# Shaping a nanobody against an ascorbate-specific EIIA protein

Our target was the ascorbate-specific PTS system EIIA component from Anaerococcus.

Target sequence: MEFTDKNTEFDIVVKDWEQAILETGKLLEESGYANENYKYNIINDVKNYGSYIMISPNVVIPHTRPENGALKIGCTIITIKNDIYFDDNNKDAIKVLIGFTAIDNKNHLEMLKNIINIIEKGLVDKLNYFLNLSKKDKLIYLNSLVKGGK

Starting nanobody, numbered sequentially along its chain: EVQLVESGGGLVQPGGSLRLSCAASGFTFNRLQSIHWVRRAPGKGEELVARLFLLSRTTYYADSVKGRFTISADISKNTAYLQMNSLRVEDTAVYYCARSGLVEDDDYYGFWIEHWGQGTLVTVSS

Modelled complex:
């Protein structure tokens, strides 16, 4: 797993959580990881199942089942500059979206392991530090977390 | 079968304490999940009482219960808890445990799902 300008988008402004997921899905699509339907299927899953994809304060991991539009294993990261929320009761703004695709259970488990390492090592206690880095330094930081997970 | 089973409700005097338990079966609590306690009082809608993110161990509490209620979990016992202290008549409600996040199933992981228990009644009365 490697982060580059092609699978990341930092410090964007969106109006609500649906737009944040659409931007995540667009990036997954542009990176070749998912088809155009994947993002809408994520939104439908959140609406239909009442699912809260926030795995840690401010950090969400948008994804859905492989048959809902995954093309190959991949991961994207988006950061949001403004404060947006899932609902009125959620006091944690959505700041980091880690979107991903997997094509089978082995790829899925491997991807989750890498995502957990990123979150635990860099996005739980050091979230504000990360969010205030330059775009270039955000990439360096994220890639250092992946290498440190080996 | 995937289940969440709440227990520990009952009748208690104002100022008293109760500890609610939420036992999971058919799946295991893991660090990629959040646990919620939601209550429904007679004639009122649902209120999110407390939430625990297992990865960060970060908590949320409704303003109405801050300082009186504590959410916790023991992953080794596959059980979550809500410690309720200094109970008031206004805390009378059915309390539901819910879990959201990744679920292990037979064929695929990474599926965000929300599961709810059956509820346990808490009555705070003189």
């Amino acid at each position: 797993m490697e982060f580059t300008d092609k699978n990341t988008e930092f410090d964007i402004v969106v109006k609500d959580w649906e737009q944040a997921i659409l931007e995540t899905g667009k990036l997954l699509e542009e990176s070749g990881y998912a088809n155009e339907n994947y993002k809408y299927n994520i939104i439908n899953d959140v609406k239909n199942y009442g699912s809260y994809i926030m795995i840690s304060p401010n950090v969400v991991i948008p994804h859905t089942r492989p048959e809902n539009g995954a093309l190959k294993i991949g991961c994207t990261i988006i950061t949001i500059k403004n404060d947006i929320y899932f609902d009125d009761n959620n006091k944690d703004a959505i700041k980091v979206l880690i979107g991903f695709t997997a094509i089978d259970n082995k790829n899925h488990l491997e991807m989750l392991k890498n995502i957990i390492n990123i979150i635990e090592k860099g996005l739980v206690d050091k979230l504000n530090y990360f969010l205030n880095l330059s775009k270039k330094d955000k990439l360096i930081y994220l890639n250092s977390l992946v290498k440190g997970g080996k | 079968e995937v289940q969440l089973v709440e227990s520990g409700g009952g009748l208690v005097q104002p100022g008293g304490s109760l500890r609610l338990s939420c036992a999971a079966s058919g799946f295991t609590f893991n660090r990629l999940q959040s646990i919620h306690w939601v209550r429904r009082a007679p004639g009122k809608g649902e209120e999110l009482v407390a939430r625990l993110f297992l990865l960060s161990r970060t908590t949320y509490y409704a303003d109405s219960v801050k300082g009186r209620f504590t959410i916790s979990a023991d992953i080794s016992k596959n059980t979550a808890y809500l410690q309720m202290n200094s109970l008031r008549v206004e805390d009378t409600a059915v309390y539901y445990c819910a879990r959201s996040g990744l679920v292990e199933d037979d064929d695929y992981y990474g599926f965000w799902i929300e599961h709810w228990g059956q509820g346990t009644l808490v009555t705070v009365s003189s």

Every structure and effect here was predicted, and none was measured.

## 1. Position 53

We begin in the binder's CDR2, with threonine in place of Phe53, whose ring lay against the target's Met54, Ser56 and Pro57. The mutation was expected to reduce affinity, so the start remained our working design. No reliable pose emerged, but threonine was probably too small to cover that loop.

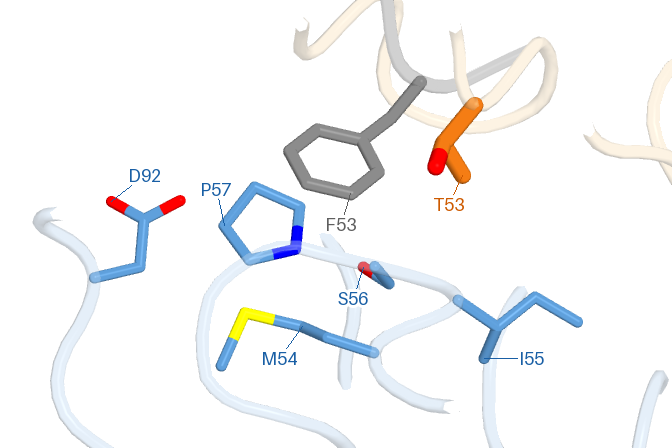
Threonine (orange) in place of Phe53 (gray), with target residues Met54 to Pro57 and Asp92 in blue. Here and below, any dashes link polar atoms that lie close in one sampled model; the description keeps to bonds found in a majority of the models.

## 2. Positions 31, 55 and 100

Next came histidine in place of Arg31, alanine in place of Leu55 and glutamine in place of Ser100. On the target, Arg31 had paired with Glu120, Leu55 had covered Ile116, Ile119 and Glu120, and Ser100 had grazed Tyr52. By the model, this candidate was less likely to bind. Its placement was uncertain, so lost helix contacts were only a possible explanation.

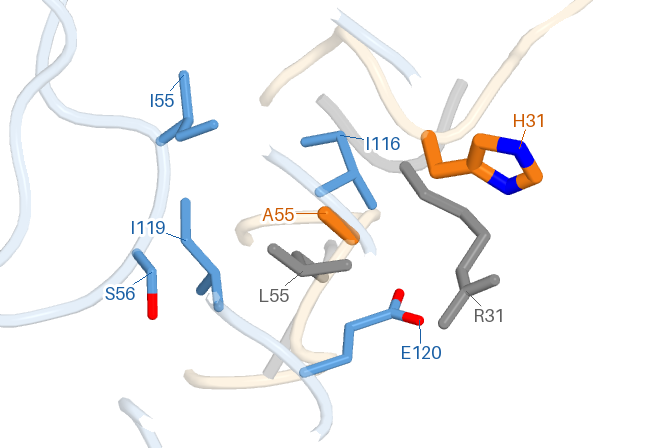
Alanine in place of Leu55 and histidine in place of Arg31, near target Ile116, Ile119 and Glu120.

## 3. Position 111

Now to CDR3, with arginine in place of Phe111, which rested on target Arg65. This was predicted to be harmless, though no improvement, and was not kept. Arg111 found no lasting partner, while binder Arg51 gained a salt bridge to target Asp92. Apparently the ring was dispensable.

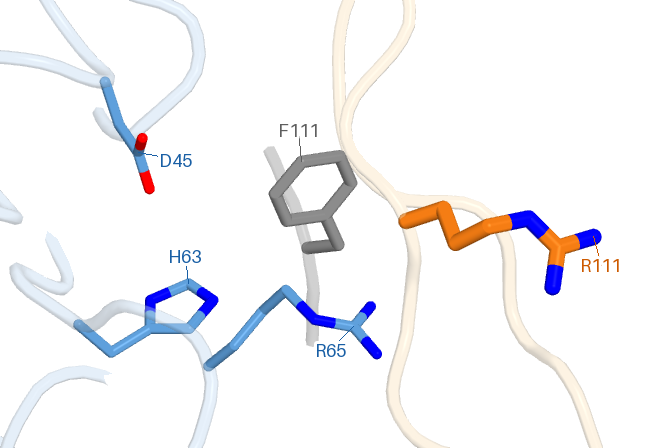
Arginine in place of Phe111, with target Asp45, His63 and Arg65.

## 4. Positions 109 and 112

Consider valine in place of Tyr109 and glycine in place of Trp112. The tyrosine had touched target His108 and Leu109, and the tryptophan target Tyr52, Ile53, Ile55, Ile61 and His63. Expected affinity hardly moved, and the working design stood.

Valine preserved the backbone hydrogen bond to target His108, while glycine made little contact. Binder Phe111 settled on target Tyr52, perhaps offsetting the missing tryptophan.

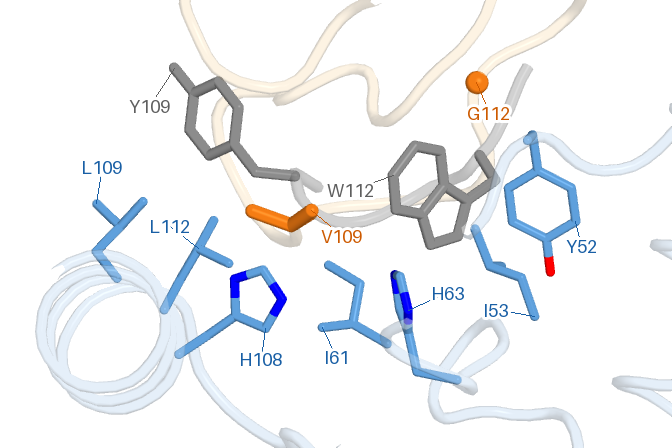
Valine in place of Tyr109 and glycine in place of Trp112, near target Tyr52, His63, His108 and Leu109.

## 5. Positions 55, 58 and 110

This candidate carried lysine in place of both Leu55 and Thr58, and tyrosine in place of Gly110. Those residues had met, respectively, the target's helix around Ile119, its Pro57 and, through a backbone hydrogen bond, its His108. The trio was predicted to destabilize the complex severely, and gave no trustworthy pose. Charges on largely nonpolar surfaces, or bulk where glycine had been, could have been responsible.

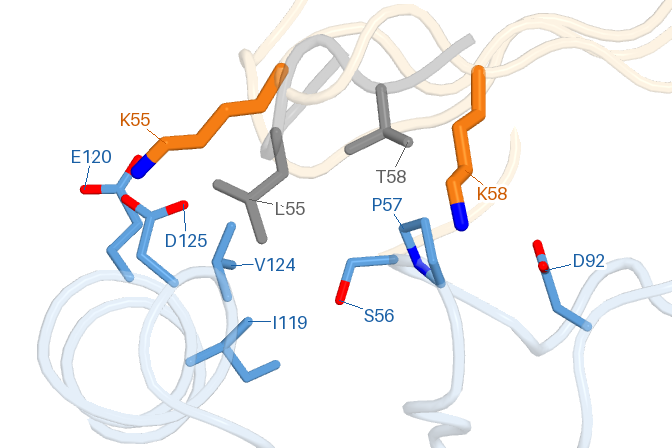
Lysine in place of Leu55 and Thr58, with target Pro57, Ile119, Glu120 and Val124.

## 6. Positions 53, 107 and 112

What about tyrosine in place of Phe53, with glycine in place of both Asp107 and Trp112? Recall that Phe53 covered the target's Met54 loop and Trp112 its patch around Tyr52 and Ile61. Asp107 had a backbone hydrogen bond to target Asn105. The combination was expected to enhance affinity greatly, and became the working design.

The pose shifted. Tyr53 kept the ring packing and added a hydrogen bond to target Asp92, while binder Leu102 reached target Tyr52 and Ile61. Both glycines made little contact, and binder Asp106 took over the bond to Asn105. The new hydroxyl and a more flexible CDR3 may both have helped, but we cannot divide the credit.

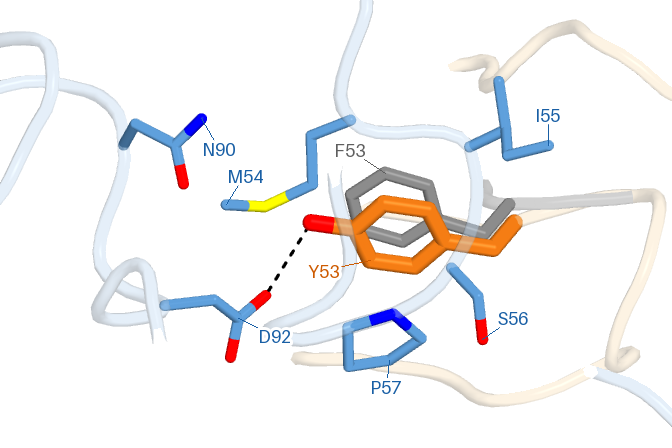
Tyrosine in place of Phe53, beside target Met54 to Pro57, Asn90 and Asp92.

## 7. Positions 58 and 111

On that background came serine in place of Thr58, which touched target Pro57, and glycine in place of Phe111, by now only brushing target Tyr52. The pair was predicted to be helpful and was carried forward. Serine still met Pro57, glycine stayed peripheral, and binder Arg51 formed a salt bridge with target Asp92. Smaller side chains may have let the loops settle.

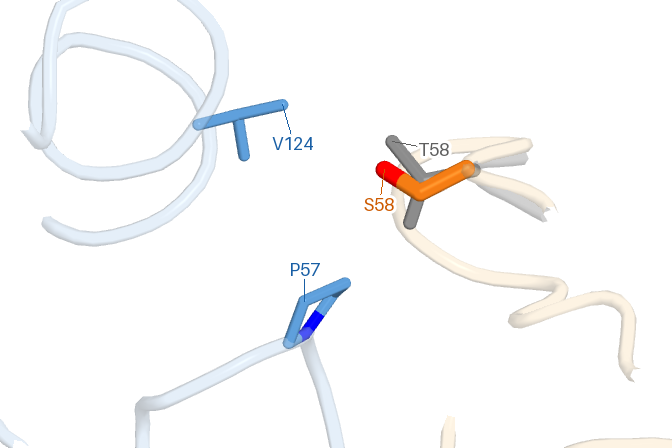
Serine in place of Thr58, with target Pro57 and Val124.

## 8. Positions 108 and 112

Here we had lysine in place of Tyr108 and tryptophan in place of Gly112. Tyr108 had nestled among target His63, Thr64, Arg65 and His108, hydrogen bonding to the Arg65 backbone, whereas Gly112 had skimmed target Tyr49. The model made this candidate far less likely to bind.

Tryptophan regained target Tyr52, Ile53 and Ile55, but lysine scarcely touched anything. Losing the tyrosine was a plausible cause, although the returning bulk may also have disturbed CDR3.

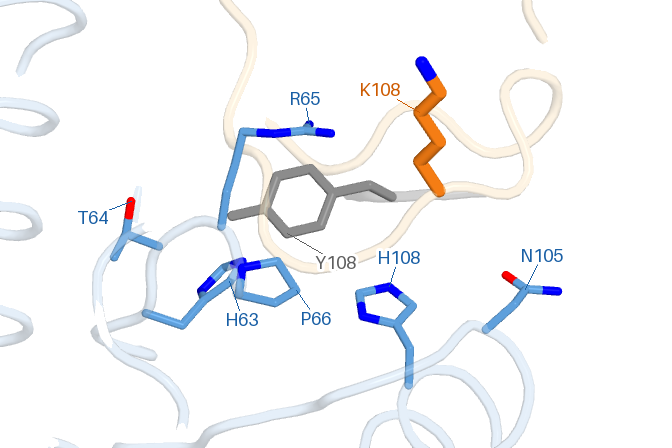
Lysine in place of Tyr108, near target His63 to Pro66, Asn105 and His108.

## 9. Positions 58 and 107

Take alanine in place of Ser58, which sat on target Pro57, and glutamine in place of Gly107, which grazed target Asn105 and His108. Together they were predicted to be harmful. Alanine retained Pro57 and glutamine added little, but binder Tyr108 lost target His108, and binder Tyr109 lost its backbone bond to target His63. Perhaps the loop's shape depended on glycine, though the serine hydroxyl could also have mattered.

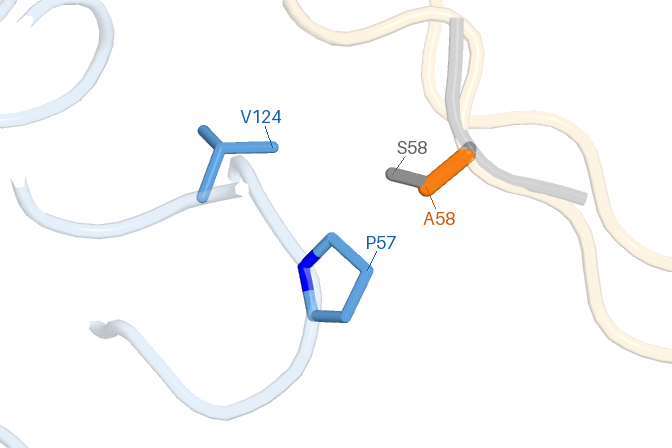
Alanine in place of Ser58, with target Pro57 and Val124.

## 10. Positions 31, 105 and 111

Then came tyrosine in place of Arg31, threonine in place of Asp105 and serine in place of Gly111. Arg31 and Asp105 had formed salt bridges with target Glu120 and Arg65, while Gly111 had touched little. The set was predicted to be harmless, without displacing the working design. Both bridges vanished, and serine met target Asp45, Tyr49 and Tyr52. Either the bridges were worth little or the new packing compensated.

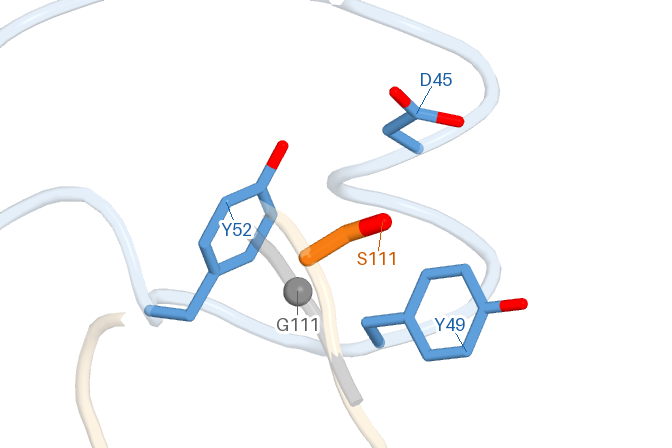
Serine in place of Gly111, beside target Asp45, Tyr49 and Tyr52.

## 11. Positions 31, 100 and 109

This candidate put proline in place of Arg31, asparagine in place of Ser100 and glycine in place of Tyr109. On the target, Arg31 had paired with Glu120 and Ser100 had brushed Ser51 and Tyr52. Tyr109 had covered target His108, Leu109 and Leu112, with backbone bonds to His63 and His108. The mutations were expected to reduce affinity sharply.

Asn100 leaned on target Tyr52, but Pro31 had no salt bridge and Gly109 left the helix. That lost anchor seemed a likely cause, though proline may also have distorted CDR1.

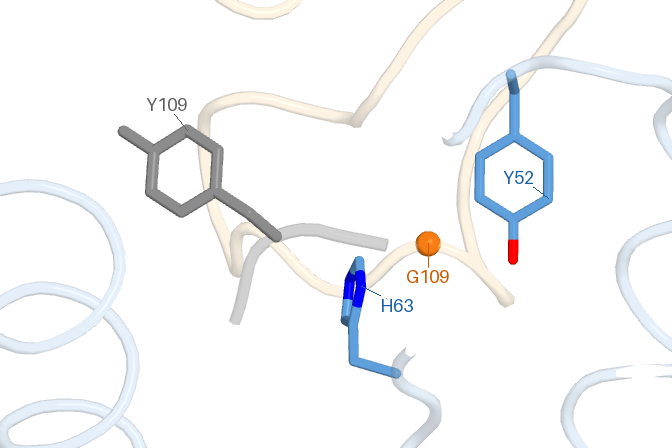
Glycine in place of Tyr109, with the old binder laid onto the new pose near target Tyr52 and His63.

## 12. Positions 100, 102 and 111

Now picture phenylalanine in place of Ser100, isoleucine in place of Leu102 and aspartate in place of Gly111. Leu102 had pressed against target Tyr52, Ile55 and His63, while the other two hovered near Tyr52. This was predicted to be very harmful.

Isoleucine traded target Ile55 for Ile61, and neither Phe100 nor Asp111 held a contact. Binder Tyr109 lost its backbone bonds, suggesting that the disturbance spread along CDR3.

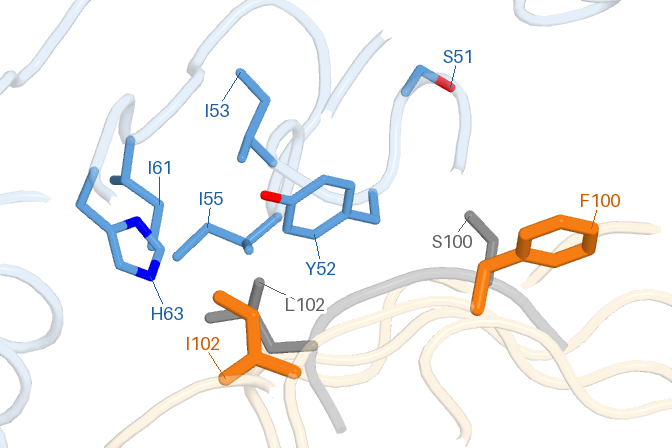
Isoleucine in place of Leu102 and phenylalanine in place of Ser100, near target Tyr52, Ile55, Ile61 and His63.

## 13. Position 53

Back in CDR2, we had glutamine in place of Tyr53, which spanned target Met54 to Pro57 and hydrogen bonded to Asp92. This single mutation was predicted to destabilize the complex greatly. The pose moved, and glutamine kept only target Ile55. A polar group without the ring's broad surface was apparently not enough.

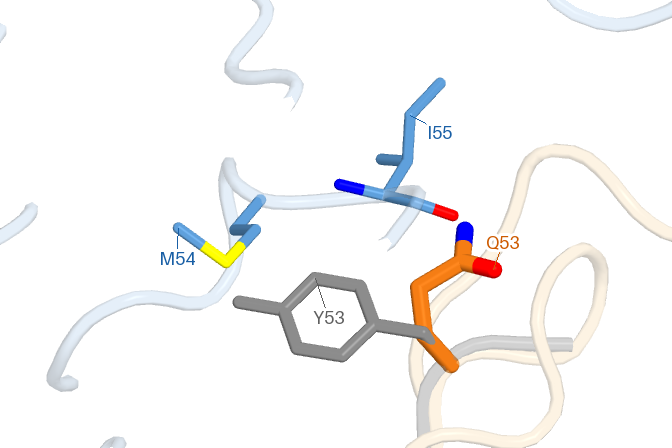
Glutamine in place of Tyr53, with the old binder laid onto the new pose near target Met54 and Ile55.

## 14. Positions 55, 108 and 109

Next was aspartate in place of Leu55, with asparagine in place of both Tyr108 and Tyr109. The leucine had touched target Ile55 and Glu120, and the tyrosines the target's His63 loop and His108 helix. Binding became much less likely, by the model, with no dependable pose. Two rings were gone and an acid may have faced Glu120, and either could have hurt.

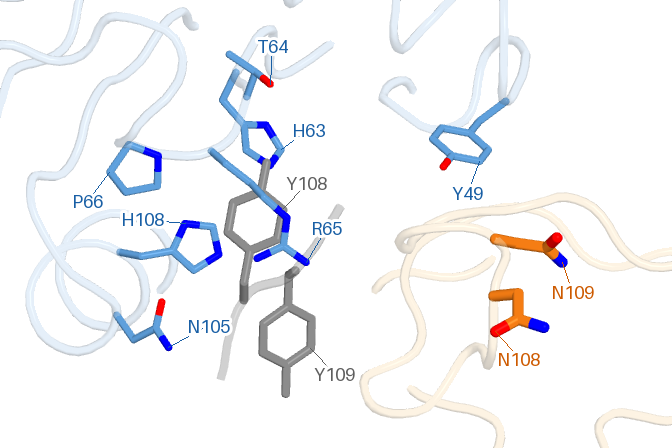
Asparagine in place of Tyr108 and Tyr109, laid onto the earlier pose near target His63, Arg65 and His108.

## 15. Position 105

What of phenylalanine in place of Asp105, the salt-bridge partner of target Arg65? Predicted affinity was essentially unchanged, so the aspartate stayed. The ring only glanced off Arg65, suggesting that this bridge contributed little, as is common for charge pairs exposed to water.

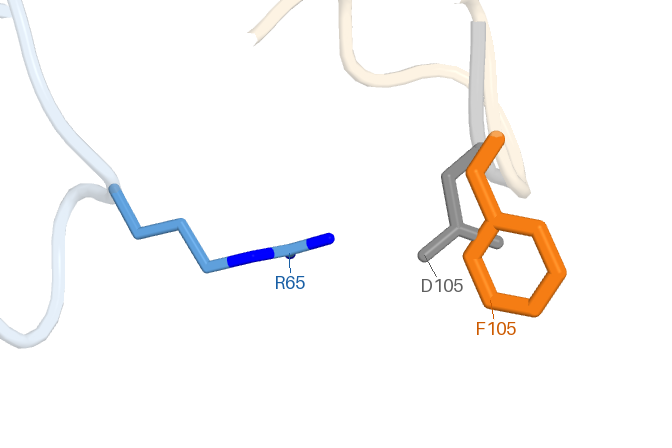
Phenylalanine in place of Asp105, beside target Arg65.

## 16. Position 113

Consider arginine in place of Ile113, which lightly touched target Tyr49. The mutation was predicted to stabilize the complex and entered the working design. Arginine touched Tyr49 just as lightly, while binder Arg51 exchanged its bridge to target Asp92 for a hydrogen bond to Asn89. These contacts did not clearly explain the gain.

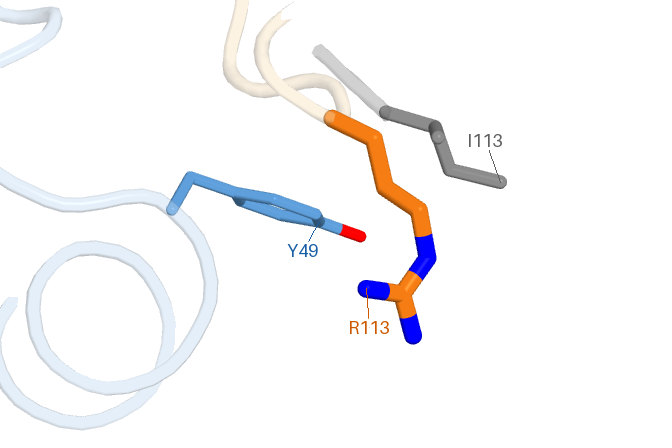
Arginine in place of Ile113, beside target Tyr49.

## The resulting design and what the target favored

Candidate 16 was the best overall, far more likely to bind than the start, by the model, and with a confidently predicted interface. It carried Tyr53, Ser58, Gly107, Gly111, Gly112 and Arg113.

Final sequence: EVQLVESGGGLVQPGGSLRLSCAASGFTFNRLQSIHWVRRAPGKGEELVARLYLLSRSTYYADSVKGRFTISADISKNTAYLQMNSLRVEDTAVYYCARSGLVEDDGYYGGGREHWGQGTLVTVSS

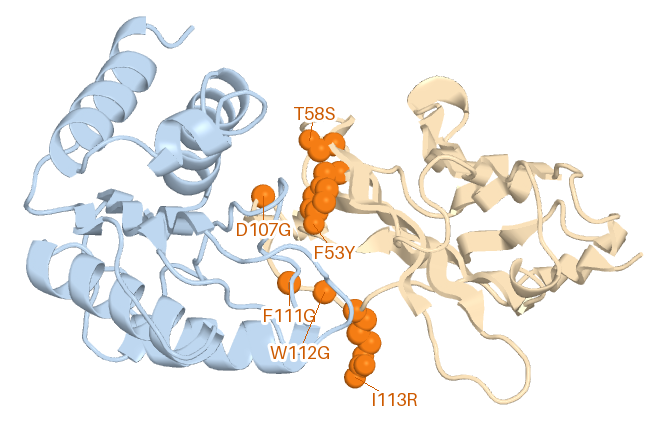
The final complex, with the target pale blue, the binder pale orange and side chains differing from the start as orange spheres.

So what did this target want? Most clearly, the predictions favored an aromatic ring at binder position 53, against target Met54 to Pro57, with tyrosine also reaching Asp92. They favored keeping binder Tyr108 and Tyr109 against the target's His63 loop and His108 helix, and leucines at binder positions 55 and 102 around target Ile55, although that evidence came from combined mutations. Valine at 109 was tolerated in one pairing.

Around those anchors, the favored binders had serine at 58, small residues at 107, 111 and 112, and arginine at 113, while the salt bridges from 31 and 105 appeared negotiable. The predictions argued against trading the anchoring rings or Leu55 for small, polar or charged side chains, and against CDR3 changes that pulled its tyrosines off the target.